Here is the target, a DUF3783 domain-containing protein from Eubacteriales: METVLLYQIKGTKTAVLLKPVLLKLGIRVRIVEPEQYLQSIGFLAGNKAFAESPEAYDGAGFDEPMMVMAGFSERKLDLFLTEMRRKKVPPIALKAIVTTQNQAWNSLQLYRELKEEHEKMKSYRK

And here is our starting design, an 84-residue minibinder: SSDEEERARFFRRLSRLERRVAERAAEGAISRKQARKLIRIIRAIRRAKREGDRERVFELLERLALLLQKIAPDLLDIFRELLQ

A model of the two together, with the target as the first chain:
Amino acid sequence: METVLLYQIKGTKTAVLLKPVLLKLGIRVRIVEPEQYLQSIGFLAGNKAFAESPEAYDGAGFDEPMMVMAGFSERKLDLFLTEMRRKKVPPIALKAIVTTQNQAWNSLQLYRELKEEHEKMKSYRK
Amino acid sequence: SSDEEERARFFRRLSRLERRVAERAAEGAISRKQARKLIRIIRAIRRAKREGDRERVFELLERLALLLQKIAPDLLDIFRELLQ
Repeated sequence: METVLLYQIKGTKTAVLLKPVLLKLGIRVRIVEPEQYLQSIGFLAGNKAFAESPEAYDGAGFDEPMMVMAGFSERKLDLFLTEMRRKKVPPIALKAIVTTQNQAWNSLQLYRELKEEHEKMKSYRK
Repeated sequence: SSDEEERARFFRRLSRLERRVAERAAEGAISRKQARKLIRIIRAIRRAKREGDRERVFELLERLALLLQKIAPDLLDIFRELLQ
């Protein structure tokens, strides 16, 4: 079952426009609050092999949205991204797919990695 | 100059990634269709970079990063080297 983990999206134009797309495509949504940032990505995505951590993060939330996609086939991923574009959902710069490697990471580690990659990719625009 | 060196390094690393994708297909680790999809994007990046189309390079790098995560996540280390 396809699941999307959404970070720092509440109250944004993106949240308003993304919701109908997720509903149309039958994609399950999980809003990840900062208190949950120390949980493994695998746990957040519903993988029962990953145990819930007792630690809660008490720092600031991320300073921009992040979207993590779990359980997507290539076809469903293409449909989702195409539908987001067709419905003019604002781009979410920090996007990832759950992998064997990153499902053991927590959201802080994933955010840091995606942010670094995105900034490096942006440098090729200049 | 260091700009010319960085550009040459980018193209060398992009070619390395393309070869590794082809190798994964030859080993049966990814399908031939998946390999063609990745190689098509890699070649488009090469073209865009040669043409100086910086916005297109950025868009294609984003697309490549996402597809590698889905299709061949073991190649992400090589992709990340490309970005350095």

The site combines a target helix bearing the acidic E74 and D78, a strand around I97 with its adjoining loop, and the final helix, bearing M121, Y124 and R125. The binder meets it mainly with helix 3, flanked by helices 2 and 4. Every structure and outcome here comes from a model's prediction, and none from an experiment. Each variant is compared with its parent, the best design so far.

We begin by changing K to E at position 37 and E to Q at position 55. What follows for predicted binding is impairment. In the parent, K37 on helix 2 forms salt bridges with target E74 and D78, while E55 on helix 3 pairs with target R125. The variant has no reliable pose, but facing acids with an acid and neutralizing arginine's partner could both hurt.

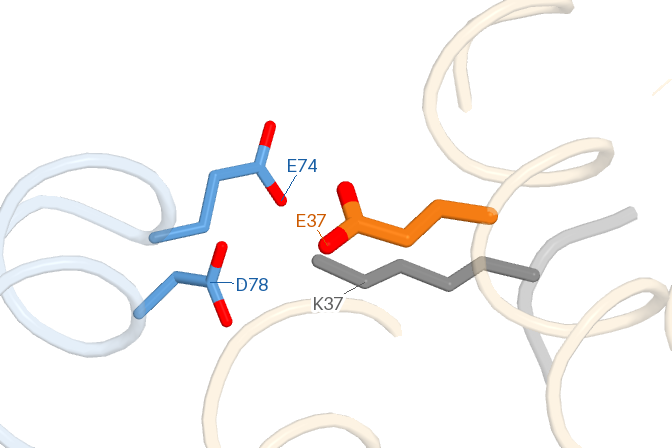
K to E at position 37 beside target E74 and D78, with the old side chain gray, the new one orange and target residues blue. Each close-up shows one of several predicted models, with close polar atoms joined by dashes; some don't hold up in repeat predictions, and the text doesn't count them.

Computed affinity following Q to T at position 69, K to E at 70 and F to L at 79 turns out far lower. The parent's Q69 and K70, on helix 3, hydrogen-bond to the target backbone at I97 and F72 respectively; its F79 only grazes target M121. The model cannot place this variant confidently, though a glutamate near target E74 is a plausible liability.

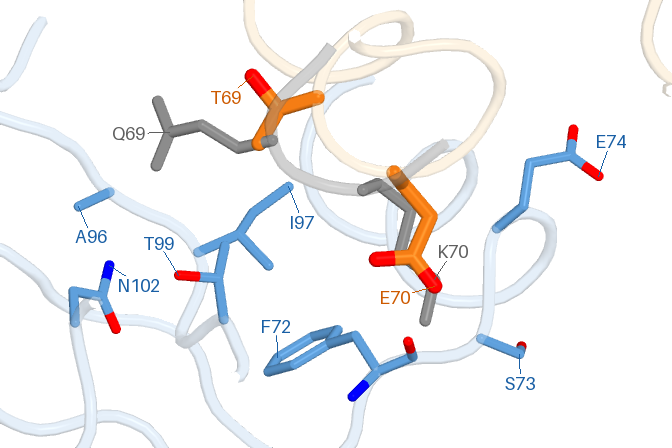
K to E at position 70 and Q to T at 69, with target F72, E74 and I97.

Here is the binder carrying F to H at position 10, F to Y at 58 and R to Q at 80, which roughly matches the parent in predicted binding. Histidine on helix 1 still rests against target Y124. Tyrosine keeps most of phenylalanine's packing along the target's final helix and hydrogen-bonds to H118, while glutamine trades salt bridges with target E113 and E117 for a hydrogen bond to E117. Gains and losses may cancel, and the parent stays.

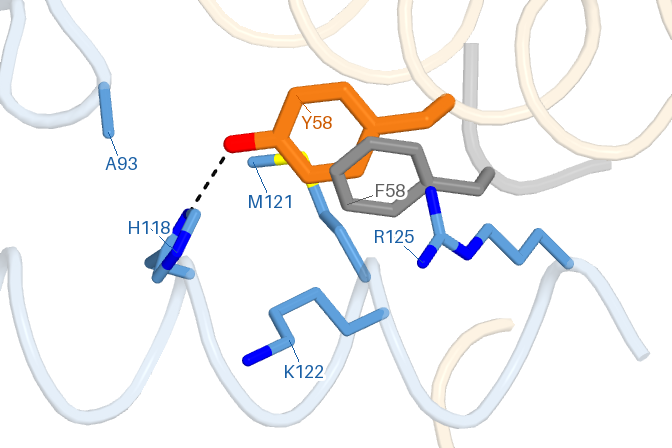
F to Y at position 58, with target H118, M121, K122 and R125.

Next to the parent, the variant with I to Y at position 71 is predicted to bind worse. Both side chains, at the end of helix 3, lie against target E74. Tyrosine adds a hydrogen bond to it, but binder Q34 loses its own hold there, so the larger ring may simply displace a neighbor.

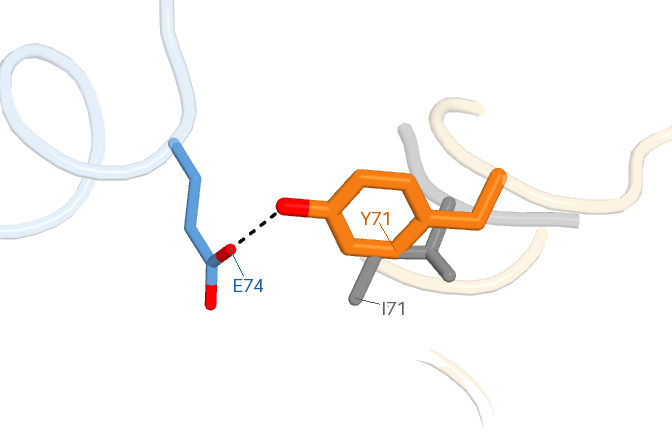
I to Y at position 71, with target E74.

The variant with R to A at position 54 and F to W at 79 is expected to show weaker binding. Arginine, early in helix 3, lies along target R125 and hydrogen-bonds to the K126 backbone; alanine hardly reaches R125. Tryptophan gains packing on target M121, but binder L61 loses it and F58 loses part of its seat. Either replacement could be responsible.

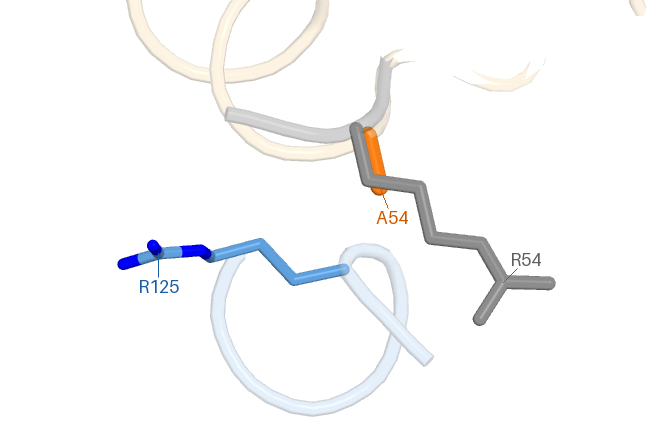
R to A at position 54 near target R125, with the old binder laid onto the new pose.

For the binder carrying F to W at position 10, R to E at 54 and I to H at 71, predicted association is strongly disfavored. These replacements alter the contacts with target Y124, K126 and E74 all at once. No trustworthy pose emerges, so we cannot apportion the loss.

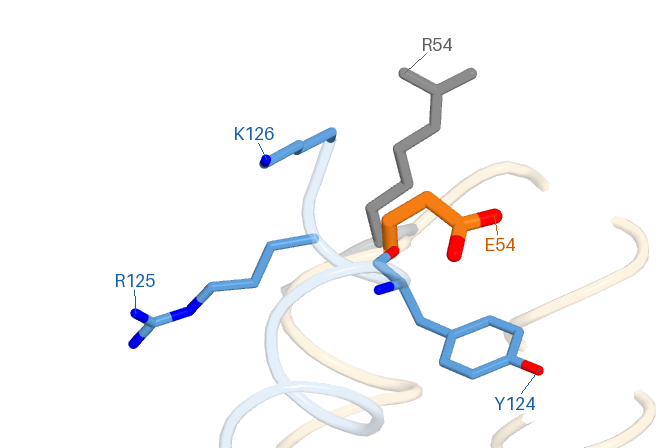
R to E at position 54 near target Y124, R125 and K126, with the variant laid onto the earlier design's pose.

Now we change F to I at position 58 and L to V at 61. The computed result is impaired binding. Phenylalanine spans target H118, M121, K122 and R125, whereas isoleucine just brushes M121. Valine keeps leucine's contact with target M121 but loses Y124. Together, these smaller side chains on helix 3 seem to underfill the surface.

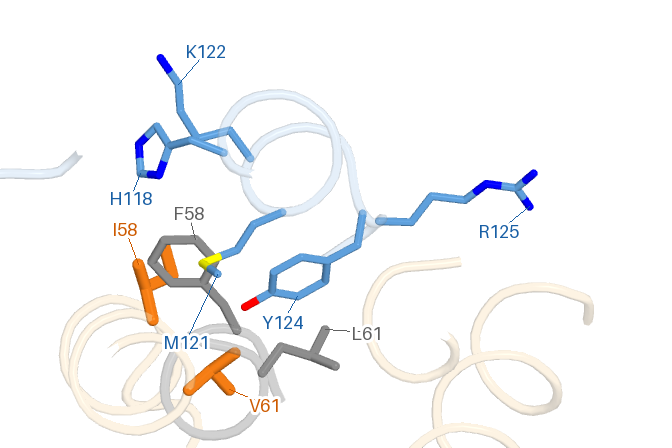
F to I at position 58 and L to V at 61, with target H118, M121 and Y124.

Predicted affinity following E to P at position 55 and F to A at 58 comes out lower. There is no dependable pose to inspect. Chemically, proline cannot pair with target R125 and may disturb helix 3, while alanine gives up the ring that covers target M121.

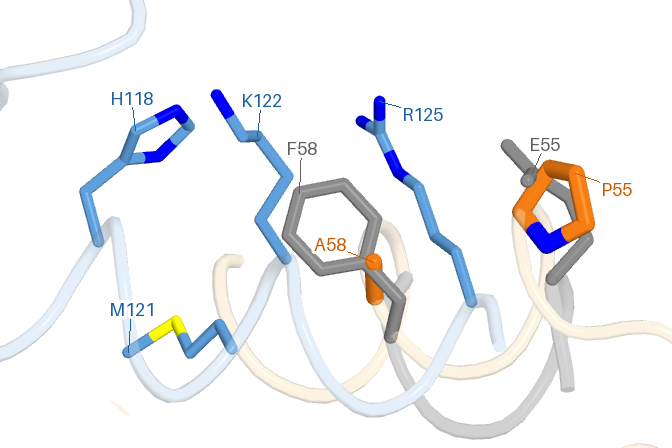
F to A at position 58 and E to P at 55, with target M121 and R125.

Here the binder carries K to N at position 37, and it underperforms the parent in modelled binding. The short, neutral asparagine scarcely meets target E74, and both of lysine's salt bridges go. Binder R63 picks up target D78, apparently without making up the difference. This lone replacement suggests that lysine's charge and reach matter.

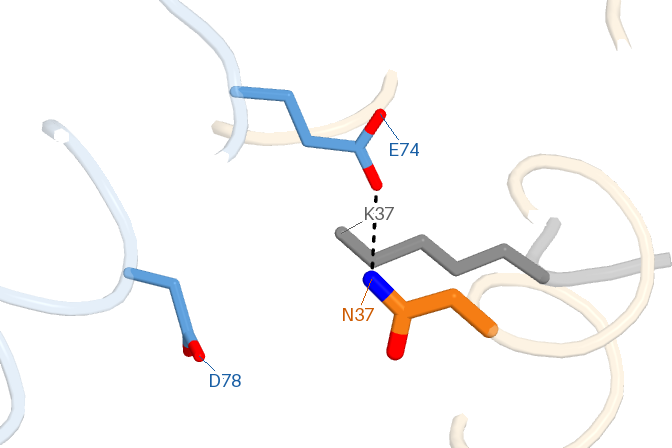
K to N at position 37, with target E74 and D78.

Compared with the parent, the variant with F to V at position 58 and L to I at 83 is predicted to bind about equally well. Valine keeps target M121 and K122 and meets Y124, though it loses H118 and R125. Isoleucine on helix 4 retains target K120 and M121 but gives up Y124. So position 58 apparently can do without a ring, and the earlier loss with isoleucine there may owe more to its companion at 61. We keep the parent.

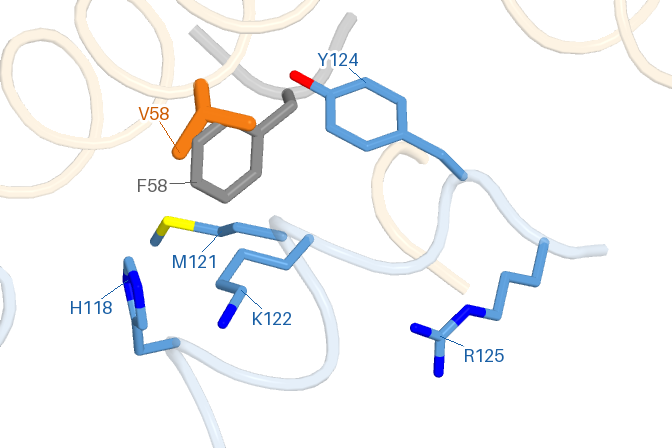
F to V at position 58, with target M121, K122 and Y124.

The variant with R to Y at position 63 is expected to bind more strongly. The parent's arginine, midway along helix 3, has no lasting contact with the target. Tyrosine hydrogen-bonds to target D78 and packs against D78 and L81. A ring with a polar tip plausibly suits this spot, where an acid sits beside a hydrophobic residue. This becomes the parent.

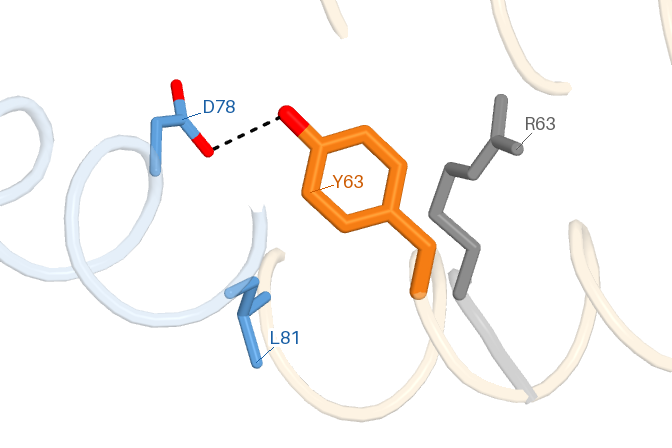
R to Y at position 63, with target D78 and L81.

With F to M at position 10 and E to W at 62, modelled association is heavily disfavored. The parent's F10 rests on target Y124, and its E62 on target M121. Tryptophan might crowd the middle of the interface, but without a credible pose that remains a guess.

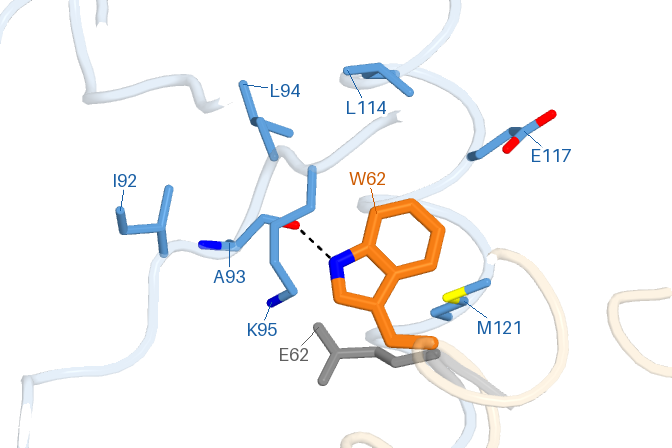
E to W at position 62, with target A93, K95 and M121.

We next change L to V at position 61 and L to I at 83. What follows for predicted binding is severe impairment. Both leucines pack on target M121, and the one at 61 also reaches Y124. The variant's placement is uncertain. Since isoleucine at 83 is tolerated in an earlier pairing and both variants with valine at 61 lose ground, suspicion falls on the valine.

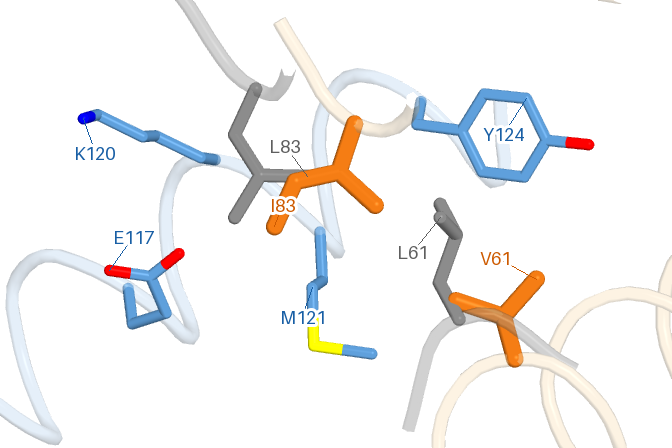
L to I at position 83 and L to V at 61, with target K120, M121 and Y124.

Computed affinity following L to Y at position 61 turns out much lower. Tyrosine keeps target M121 and hydrogen-bonds to E117, but loses leucine's packing on Y124. Binder R54 also comes away from target R125 and K126, and F58 from H118. With both smaller and larger residues faring badly, this position seems to need leucine's particular fit.

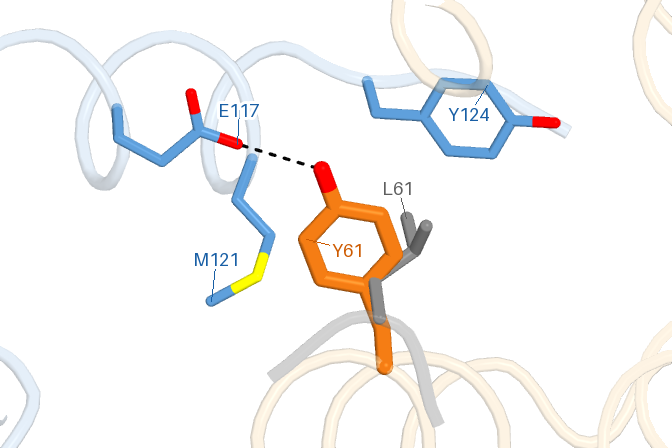
L to Y at position 61, with target E117, M121 and Y124.

Here is the binder carrying R to K at position 54 and P to E at 73, which far outperforms the parent in predicted binding. Lysine preserves the packing on target R125 and K126 and restores the hydrogen bond to the K126 backbone, missing in this parent. At the start of helix 4, proline has no steady partner, whereas glutamate packs on target T99 and T100 and hydrogen-bonds to T100 and to the backbone at T100 and Q101. A carboxylate is well suited to such exposed donors, though we cannot separate the two contributions. Both replacements carry forward.

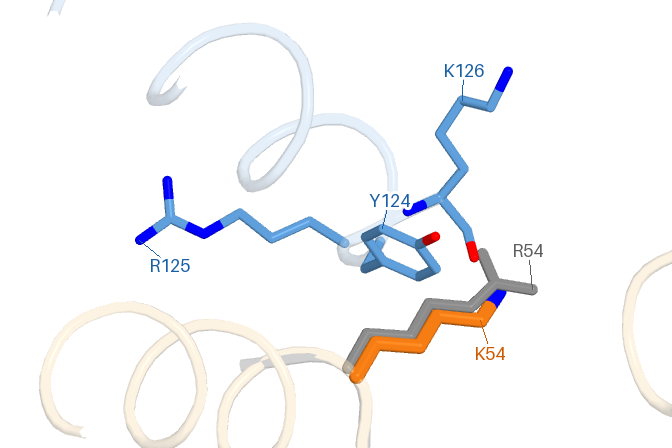
R to K at position 54, with target Y124, R125 and K126.

Next to this parent, the variant with E to M at position 62, A to G at 65 and E to A at 73 is predicted to bind far worse. Methionine extends its packing from target M121 to A93 and H118. Glycine loses a faint contact with target E117 and may loosen helix 3. Alanine at 73 abandons the target loop at T99 to Q101, a likely contributor to the loss.

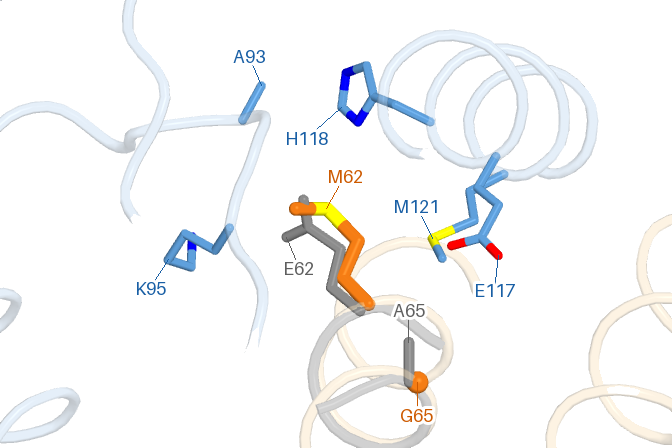
E to M at position 62 and A to G at 65, with target A93, E117, H118 and M121.

The variant with K to N at position 37 and L to F at 83 is expected to show much weaker binding. Asparagine again gives up the salt bridge to target D78. Phenylalanine keeps target K120 and M121 and adds Y124, but binder L61 and E62 lose their packing there. The ring may intrude on its neighbors, compounding the lost charge.

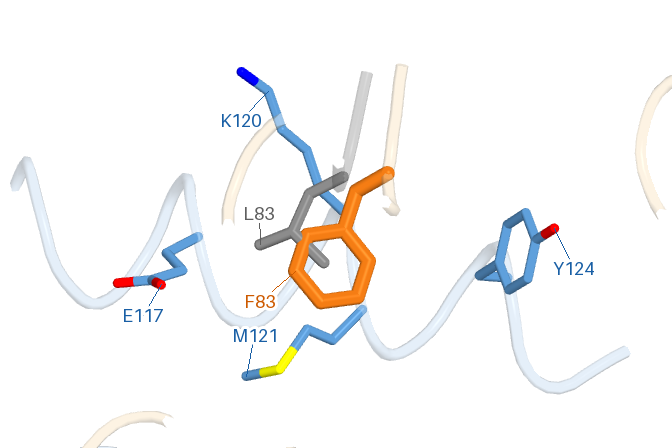
L to F at position 83, with target K120, M121 and Y124.

For the binder carrying K to M at position 49, E to L at 62 and K to D at 70, computed association is strongly disfavored. In the parent, K49 on helix 2 only skims target Y124, E62 meets target M121, and K70 lies against target S73 and E74. No convincing pose results. As with glutamate at 70, repulsion from target E74 is a possible cause.

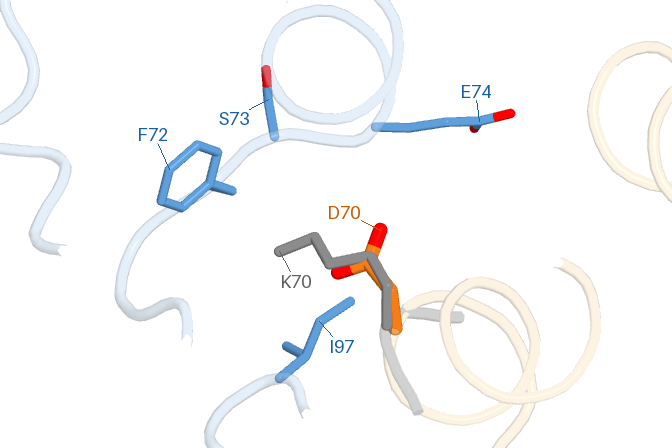
K to D at position 70, with target F72, S73 and E74.

We now change E to R at position 6, K to I at 70 and Q to D at 84. The predicted effect is enhanced binding. Neither the arginine on helix 1 nor the terminal aspartate holds a steady target contact. Isoleucine gives up lysine's backbone hydrogen bond but packs on target F72, S73, E74, L77 and I97, and binder L66 shifts from target L81 to L77. Filling this largely hydrophobic patch is the likeliest explanation, though no variant isolates it. All three replacements are kept.

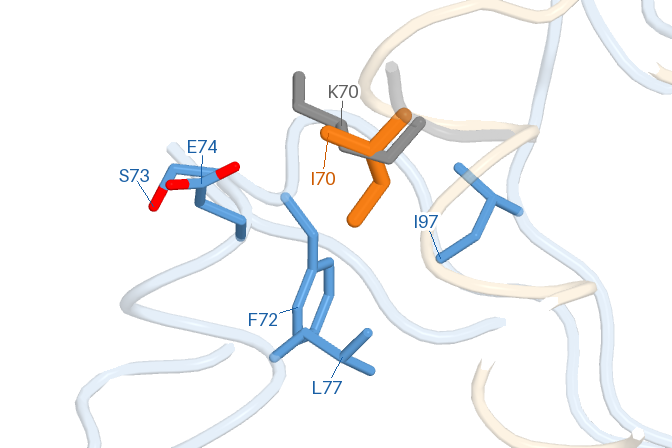
K to I at position 70, with target F72, E74, L77 and I97.

That gives us the best design overall, with a confidently modelled interface and far better predicted binding than the start: SSDEERRARFFRRLSRLERRVAERAAEGAISRKQARKLIRIIRAIRRAKREGDKERVFELLEYLALLLQIIAEDLLDIFRELLD

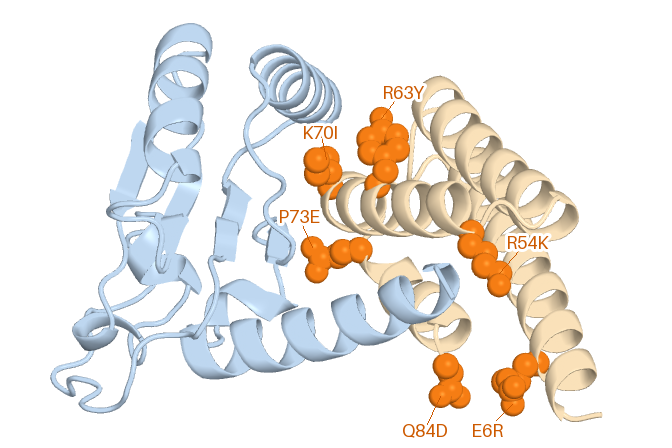
The whole final complex, with the target pale blue, the binder pale orange and side chains that differ from the start as orange spheres.

So what does this target want? The predictions favor an interface built on binder helix 3. Against target M121 and Y124, they favor leucine at 61 and a side chain that packs well at 58, where phenylalanine, tyrosine and valine each appear in designs that hold their ground. Leucine at 66 and isoleucine at 70 cover the patch around target L77 and I97, and tyrosine at 63 serves both target D78 and L81.

Around that core, they favor lysine at 37 for target D78, lysine at 54 and glutamate at 55 for the target's tail, and glutamate at 73 for the T100 loop. They argue against resizing leucine 61, removing the positive charge at 37 or putting a ring at 71. More tentatively, since these come only in combinations, they disfavor acids at 70, hydrophobic replacements at 62 and phenylalanine at 83. Above all, they favor new contacts that leave the binder's central packing intact.